Researcher: The target is a luciferase domain-containing protein, possibly just one domain of it: MLLESLRQELLSWNGVSEHPHRFGGVEFRYKNKELGHLHGENLVDFPFPKLVRDELIQARLADPHHVLPNSGWVSFWIKGEQDIPHLLKLFKMQYDRITKK

The starting design is an 84-residue minibinder: GPEEPLTPEEFRRVLREIGFSYQEVLDLFADAQQAAENGGEMSPENQRRLRRLIRKLRALGVPVARFKRRVDREIREAVARAAQ

Modelled complex:
């Protein structure tokens, strides 16, 4: 509910679908490749390549993953709807990386 | 191979024998799975580490599939604890 505008925007992107993620979460995919997933309304995780993850952490645009801190995964802790533009940028980075190849 | 993942006790014992930390293994397998699923490549360093890990598992007679299933379970459980 809180993140409904994020969900609607992502689903408007060509080839994007939403799927159940474990522990009651929701994940968004481009076809069969994961863009990222939500845990409730508090946390989004993104599976980036390690090099992209390193750049995001260095630029302070995301945090190390909360369980896999030295992997390519990143975490972003959601404070509220004001974060939606930033979340869309992260999803777009992943989308562009996957689709432009 | 067997249907079941290694038990947590077997997993800890194997980690000590192969000289990899718990966190190293979780991070490494997460990156391997991401590379396989999304068509990317692991760094040359991580490719070498994964190969070395697999060679050590085979030398101990540990089925890679059972090890991987335990790692997947550990990641899922750690994510669940963090979500509480």
């Amino acid at each position: 509910m809180l993140l409904e505008s994020l969900r609607q925007e992502l689903l408007s992107w060509n080839g994007v679908s939403e799927h159940p993620h474990r522990f009651g979460g929701v994940e968004f995919r481009y076809k069969n490749k994961e863009l990222g997933h939500l845990h409730g309304e508090n946390l989004v995780d993104f599976p980036f390549p390690k090099l992209v993850r390193d750049e995001l952490i260095q630029a302070r645009l995301a945090d190390p993953h909360h369980v896999l801190p030295n992997s390519g995964w990143v975490s972003f802790w959601i404070k509220g709807e004001q974060d939606i533009p930033h979340l869309l940028k992260l999803f777009k980075m992943q989308y562009d990386r996957i689709t432009k190849k | 191979g067997p249907e079941e993942p290694l038990t947590p006790e077997e997993f800890r014992r194997v980690l000590r024998e192969i000289g990899f930390s718990y966190q190293e293994v979780l991070d490494l397998f997460a990156d391997a799975q991401q590379a396989a699923e999304n068509g990317g490549e692991m760094s040359p360093e991580n490719q070498r580490r994964l190969r070395r890990l697999i060679r050590k598992l085979r030398a101990l007679g540990v089925p890679v599939a059972r090890f991987k299933r335990r790692v997947d379970r550990e990641i899922r459980e750690a994510v669940a604890r963090a979500a509480q």

Modeller: All structures and outcomes here are computational predictions, unchecked by experiment.

Researcher: What does N38→A/A78→L do to the starting binder?

Modeller: It is predicted to weaken binding. Originally, N38 in helix 2 rests against the target's K33, and A78 in helix 4 against its V67. One mutation removes a polar group and the other adds bulk, but the variant has no reliable pose, so their effects can't be separated. The starting design remains the reference, the best so far.

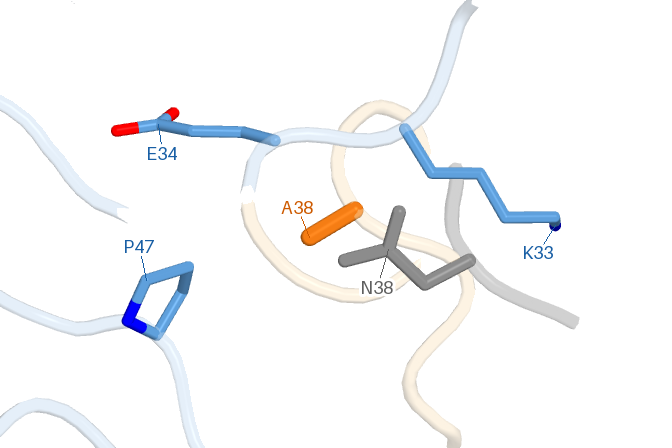
N38→A near target K33, E34 and P47, with the old side chain in gray, the new one in orange and target residues in blue. These views use one predicted model apiece and draw its polar contacts as dashes; a bond that most other predictions lack is treated as absent in the text.

Researcher: And D27→P?

Modeller: That underperforms in silico. D27 lies against the target's L68, N70 and S71, whereas the proline variant can't be placed with confidence. Proline lacks a backbone amide hydrogen and may distort helix 2 where it meets this loop.

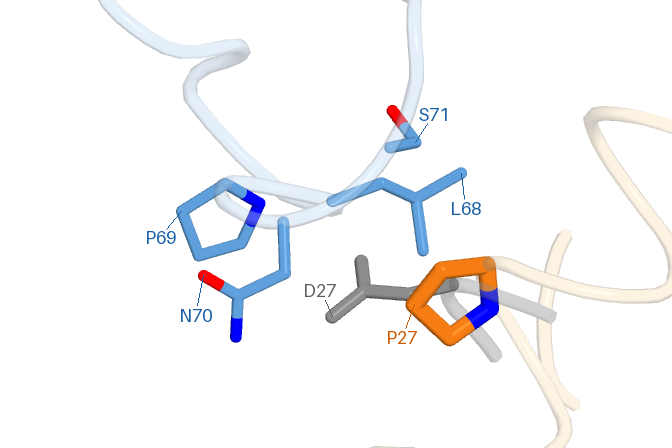
D27→P beside target L68, P69, N70 and S71.

Researcher: How does Q34→N fare?

Modeller: It brings a large predicted gain and becomes the reference. Q34, in helix 2, touches the target's P47 and hydrogen-bonds to its backbone. Asparagine keeps both interactions and also bonds to the backbone of target F48. Being one carbon shorter probably positions its amide better against this stretch of main chain.

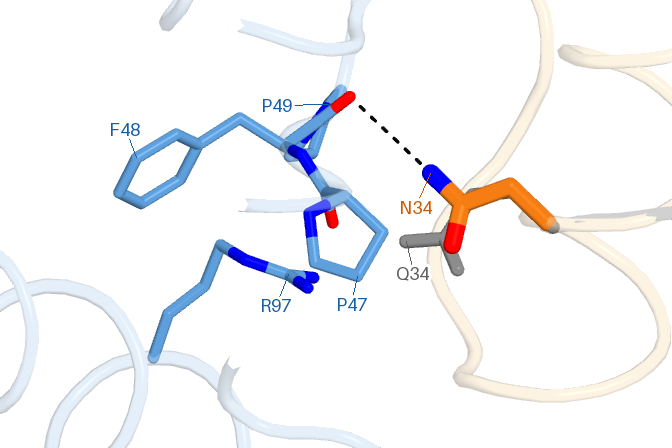
Q34→N with target P47, F48, P49 and R97.

Researcher: What about G39→R/A78→F?

Modeller: The pair is predicted to destabilize the complex severely, so the reference stands. The binder's loop residue G39 only grazes target R97, as A78 does target V67, and the variant has no trustworthy pose. Arginine might repel R97, or phenylalanine might crowd V67, but neither is tested alone.

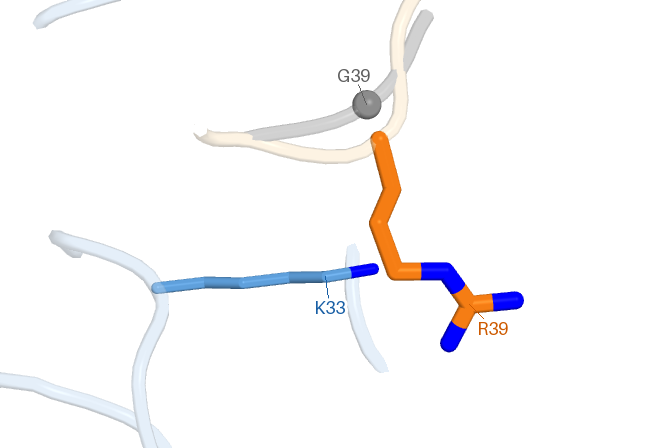
G39→R near target K33, with the variant laid onto the earlier design's pose.

Researcher: What happens with G40→A/N46→D?

Modeller: It outperforms in silico, and both mutations carry forward. G40, in the binder's loop, hardly reaches target R97, while alanine settles its methyl group against target P49. In helix 3, N46 has no lasting contact, but aspartate forms a salt bridge with target K50. The binder's R49 also ends up near that like-charged lysine. Either the added packing or the charge pairing could help.

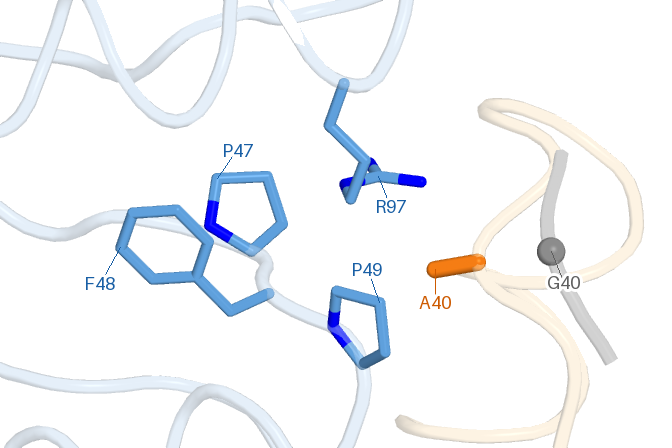
G40→A with target P47, F48, P49 and R97.

Researcher: And D72→M/A83→L, in helix 4?

Modeller: This is predicted to strengthen binding and becomes the reference. Binder position 72 makes no consistent target contact with either residue. Nor does A83, but leucine reaches the target's F23 and H39, and the binder's R76 now leans on target R22. A nonpolar side chain against those rings is the likelier explanation, though the mutations come together.

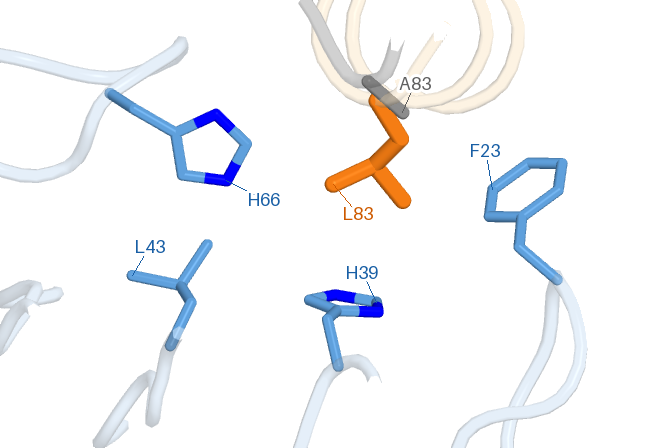
A83→L with target F23, H39, L43 and H66.

Researcher: What does G39→W/R76→A give?

Modeller: A predicted loss. Tryptophan finds no stable contact where glycine brushed target R97. Alanine removes the like-charge pairing with target R22, but also the packing, and only skims R22 and F23. Binder E41 gains a salt bridge to R97, yet N34 loses its bond to target F48, and N38 loses the packing and backbone hydrogen bond it has with target E34 in the reference. Those losses may outweigh the better charge balance.

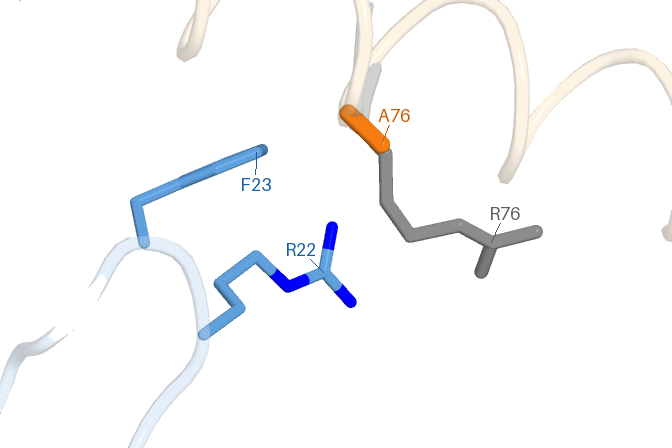
R76→A beside target R22 and F23.

Researcher: How about D31→S/E37→V, in helix 2?

Modeller: The prediction is essentially unchanged, so neither is kept. Serine preserves D31's hydrogen bond to the target's G72 backbone but gives up packing on S71. Valine, like E37, scarcely meets target N32 and K33. Binder residues 40, 41 and 43 gain contacts with target F48 or K50, while N34 loses its bond to P47 and A78 leaves V67. These shifts may cancel out.

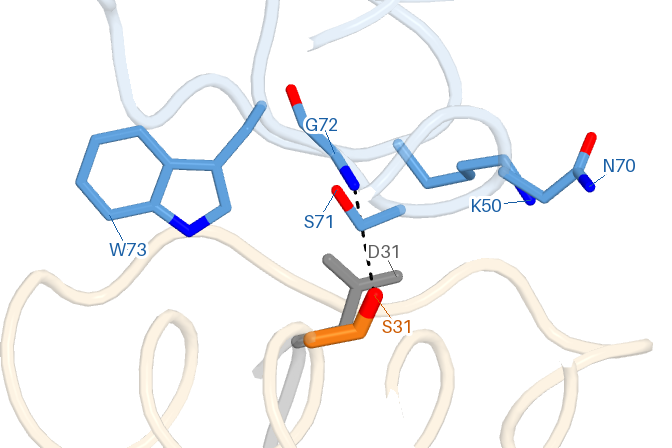
D31→S with target K50, N70, S71, G72 and W73.

Researcher: And E41→P/R76→H?

Modeller: It performs about level with the reference, which stays. In the binder's loop, E41 is only just in reach of target P49 and K50, while proline rests on P49. Histidine keeps the packing on target R22 and replaces the like-charge pairing with a hydrogen bond. Both look favorable, and the contacts don't explain the lack of a gain.

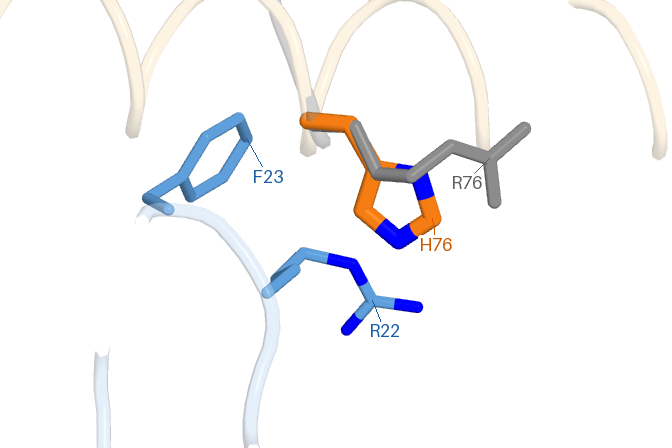
R76→H beside target R22 and F23.

Researcher: What does N38→D do?

Modeller: It is predicted to weaken binding sharply. N38 lies against target E34 and hydrogen-bonds to its backbone. Aspartate gives that up for a salt bridge with target R97. Although nearly the same shape, it can't donate a side-chain hydrogen bond and brings negative charge near a glutamate, which may cost more than the salt bridge returns.

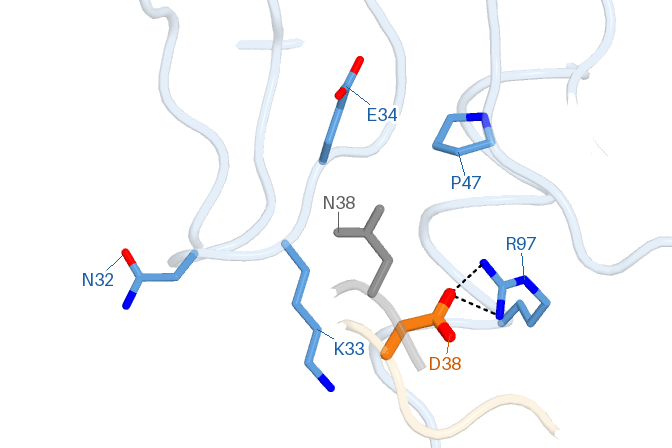
N38→D with target N32, K33, E34, P47 and R97.

Researcher: What about I75→V/R76→K?

Modeller: There is no appreciable predicted change, and the reference holds. Valine sits on target L68 as isoleucine does. Lysine retains the packing on target R22 and adds F23. These conservative swaps in helix 4 seem to cover much the same surface.

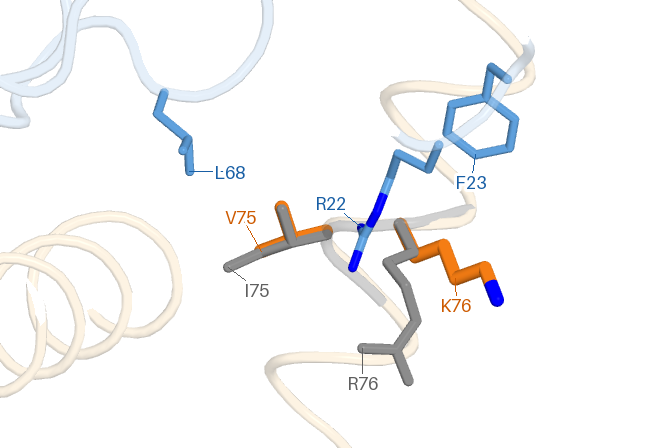
I75→V and R76→K with target R22, F23 and L68.

Researcher: And the reversion D46→N?

Modeller: It comes out about even in silico, so D46 stays. The salt bridge with target K50 gives way to glancing contact with K50 and N70, while binder S43 now packs against target K50 and L51. The bridge therefore seems dispensable, which suggests G40→A may have mattered more in their shared round.

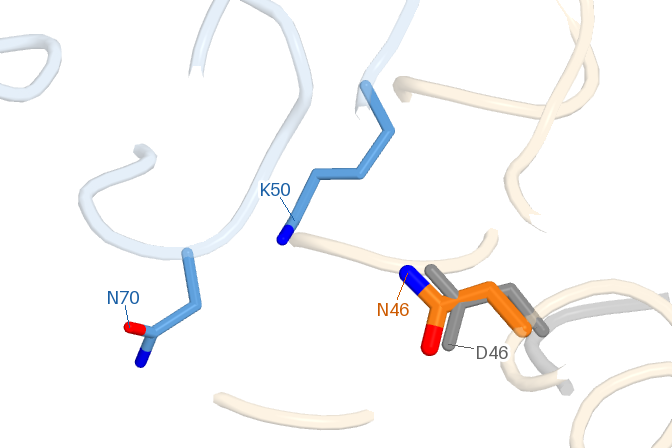
D46→N near target K50 and N70.

Researcher: How does A78→K/A80→L fare?

Modeller: Predicted binding is much the same, and neither is adopted. Like the alanines they replace, K78 lies against target V67 and L80 against target F23. Longer side chains fit here without apparent benefit, so length alone is unlikely to explain the earlier rounds with leucine or phenylalanine at 78.

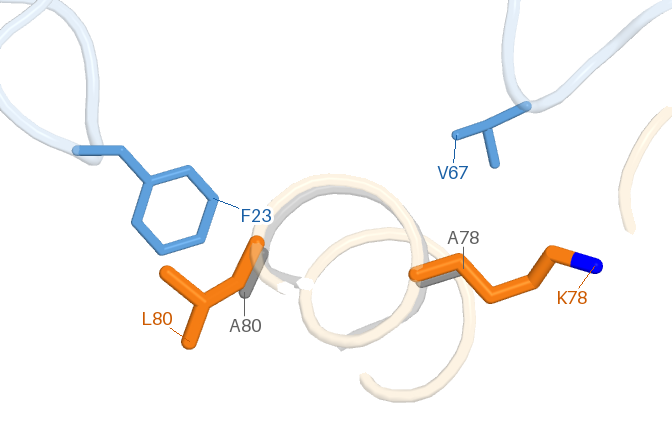
A78→K and A80→L with target F23 and V67.

Researcher: What comes of D27→M/N34→Y?

Modeller: A large predicted loss. In the reference, D27 meets target L68, N70 and S71, and N34 bonds to the backbone of target P47 and F48. The variant yields no dependable pose. Since even glutamine does far less well than asparagine at 34, a bulky tyrosine is a plausible cause, but methionine may contribute.

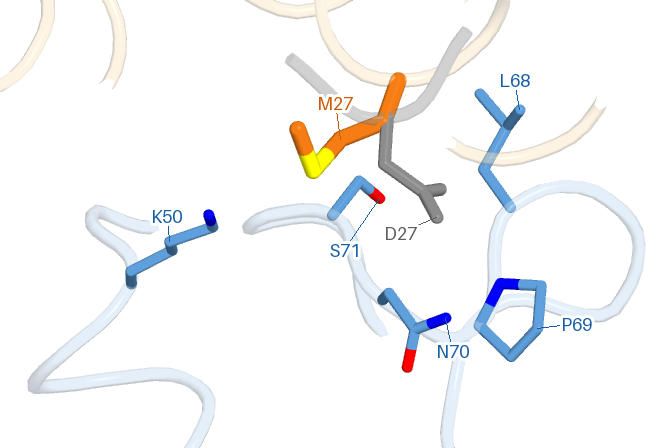
D27→M with target K50, L68, P69, N70 and S71.

Researcher: And Q23→D?

Modeller: That is predicted to destabilize the complex. From helix 2, Q23 hydrogen-bonds to the target's V67 backbone and rests on P69, whereas aspartate holds no lasting contact. It is shorter and lacks the amide, so it probably can't reproduce the bond.

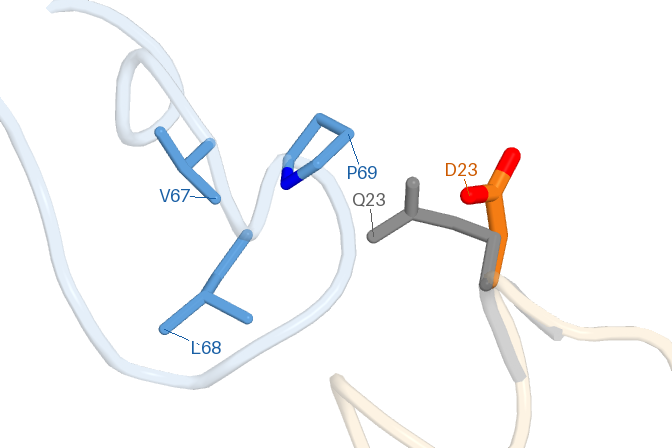
Q23→D beside target V67, L68 and P69.

Researcher: What about N38→F/L83→D?

Modeller: It underperforms in silico by a wide margin. Phenylalanine spreads over target K33, E34 and P47 but loses N38's backbone bond, and binder N34 loses its hold on P47 and F48. Aspartate keeps leucine's contacts with target F23 and H39 and adds hydrogen bonds to H39 and H66. The phenyl ring may displace N34, or burying a charge at 83 may be costly.

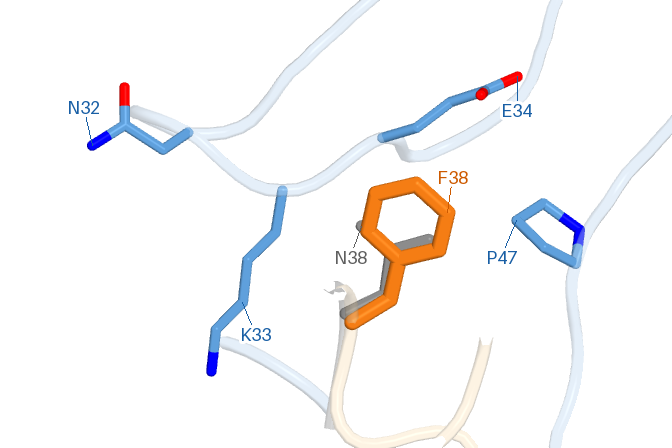
N38→F with target N32, K33, E34 and P47.

Researcher: How does Q23→Y/A80→M do?

Modeller: Binding is predicted to weaken greatly. Tyrosine merely brushes target V67, without glutamine's backbone bond or its packing on P69. Methionine has only a faint contact with target F23, where alanine sits snugly. Binder R76 also leaves target R22, and L83 leaves F23. The larger residues may hold both helices off the surface, though their shares are unclear.

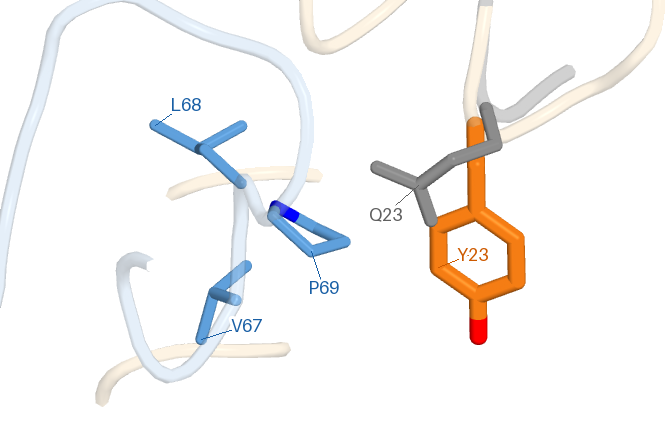
Q23→Y beside target V67, L68 and P69.

Researcher: And A30→P/D46→E?

Modeller: The predicted loss is large, so the reference stays. The binder shifts: A30 rests on target L68 but proline meets P49, and the salt bridge from binder position 46 moves from target K50 to K33. Binder Q23 loses target P69, D27 loses S71, and N34 loses its bond to F48. Proline may bend helix 2, although the longer glutamate could also favor the shift.

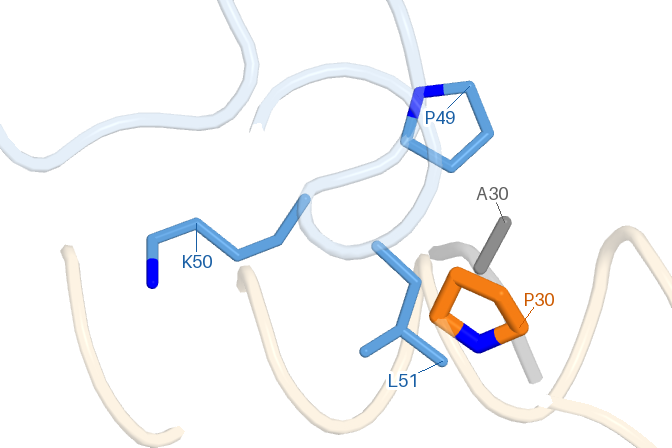
A30→P with target P49, K50 and L51, with the old binder laid onto the new pose.

Researcher: Which design is best overall?

Modeller: The one carrying Q34→N/G40→A/N46→D/D72→M/A83→L. It far outperforms the starting design in silico and has a confidently predicted interface.

Its sequence is: GPEEPLTPEEFRRVLREIGFSYQEVLDLFADAQNAAENGAEMSPEDQRRLRRLIRKLRALGVPVARFKRRVMREIREAVARALQ

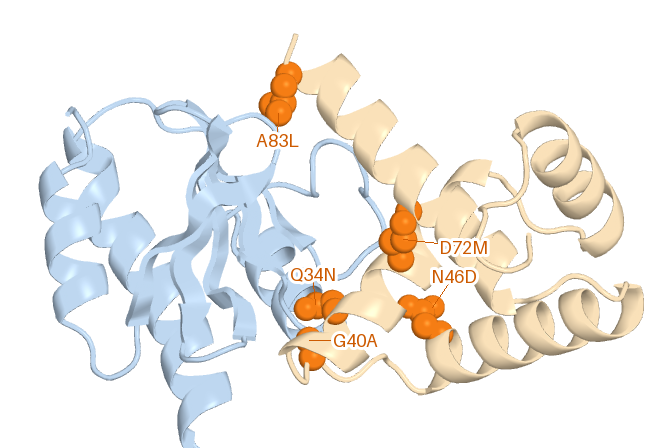
The whole final complex, with the target in pale blue, the binder in pale orange and side chains that differ from the start as orange spheres.

Researcher: What does this target want from a binder?

Modeller: The predictions favor amides on helix 2 that bond to the target's backbone: Q23 to V67, N34 to P47 and F48, and N38 to E34. Single mutations support each, and length matters at 34. On the same helix, D27 and a small A30 lie against the loop around target L68, while D31 bonds to target G72, as serine also can.

On helix 4, they favor nonpolar packing: I75 on target L68, A78 and V79 on V67, and V79, A80 and L83 around F23. Binder position 76 accepts arginine, lysine or histidine against target R22. Binder A40 adds a small contact on target P49, while D46's salt bridge appears optional.

They disfavor aspartate at binder positions 23 and 38, and proline within helix 2. Bulky residues at 23, 34, 38 and 39 also accompany predicted losses, though always alongside another mutation. Above all, they favor preserving the backbone hydrogen bonds, even when a new salt bridge or a larger contact is on offer.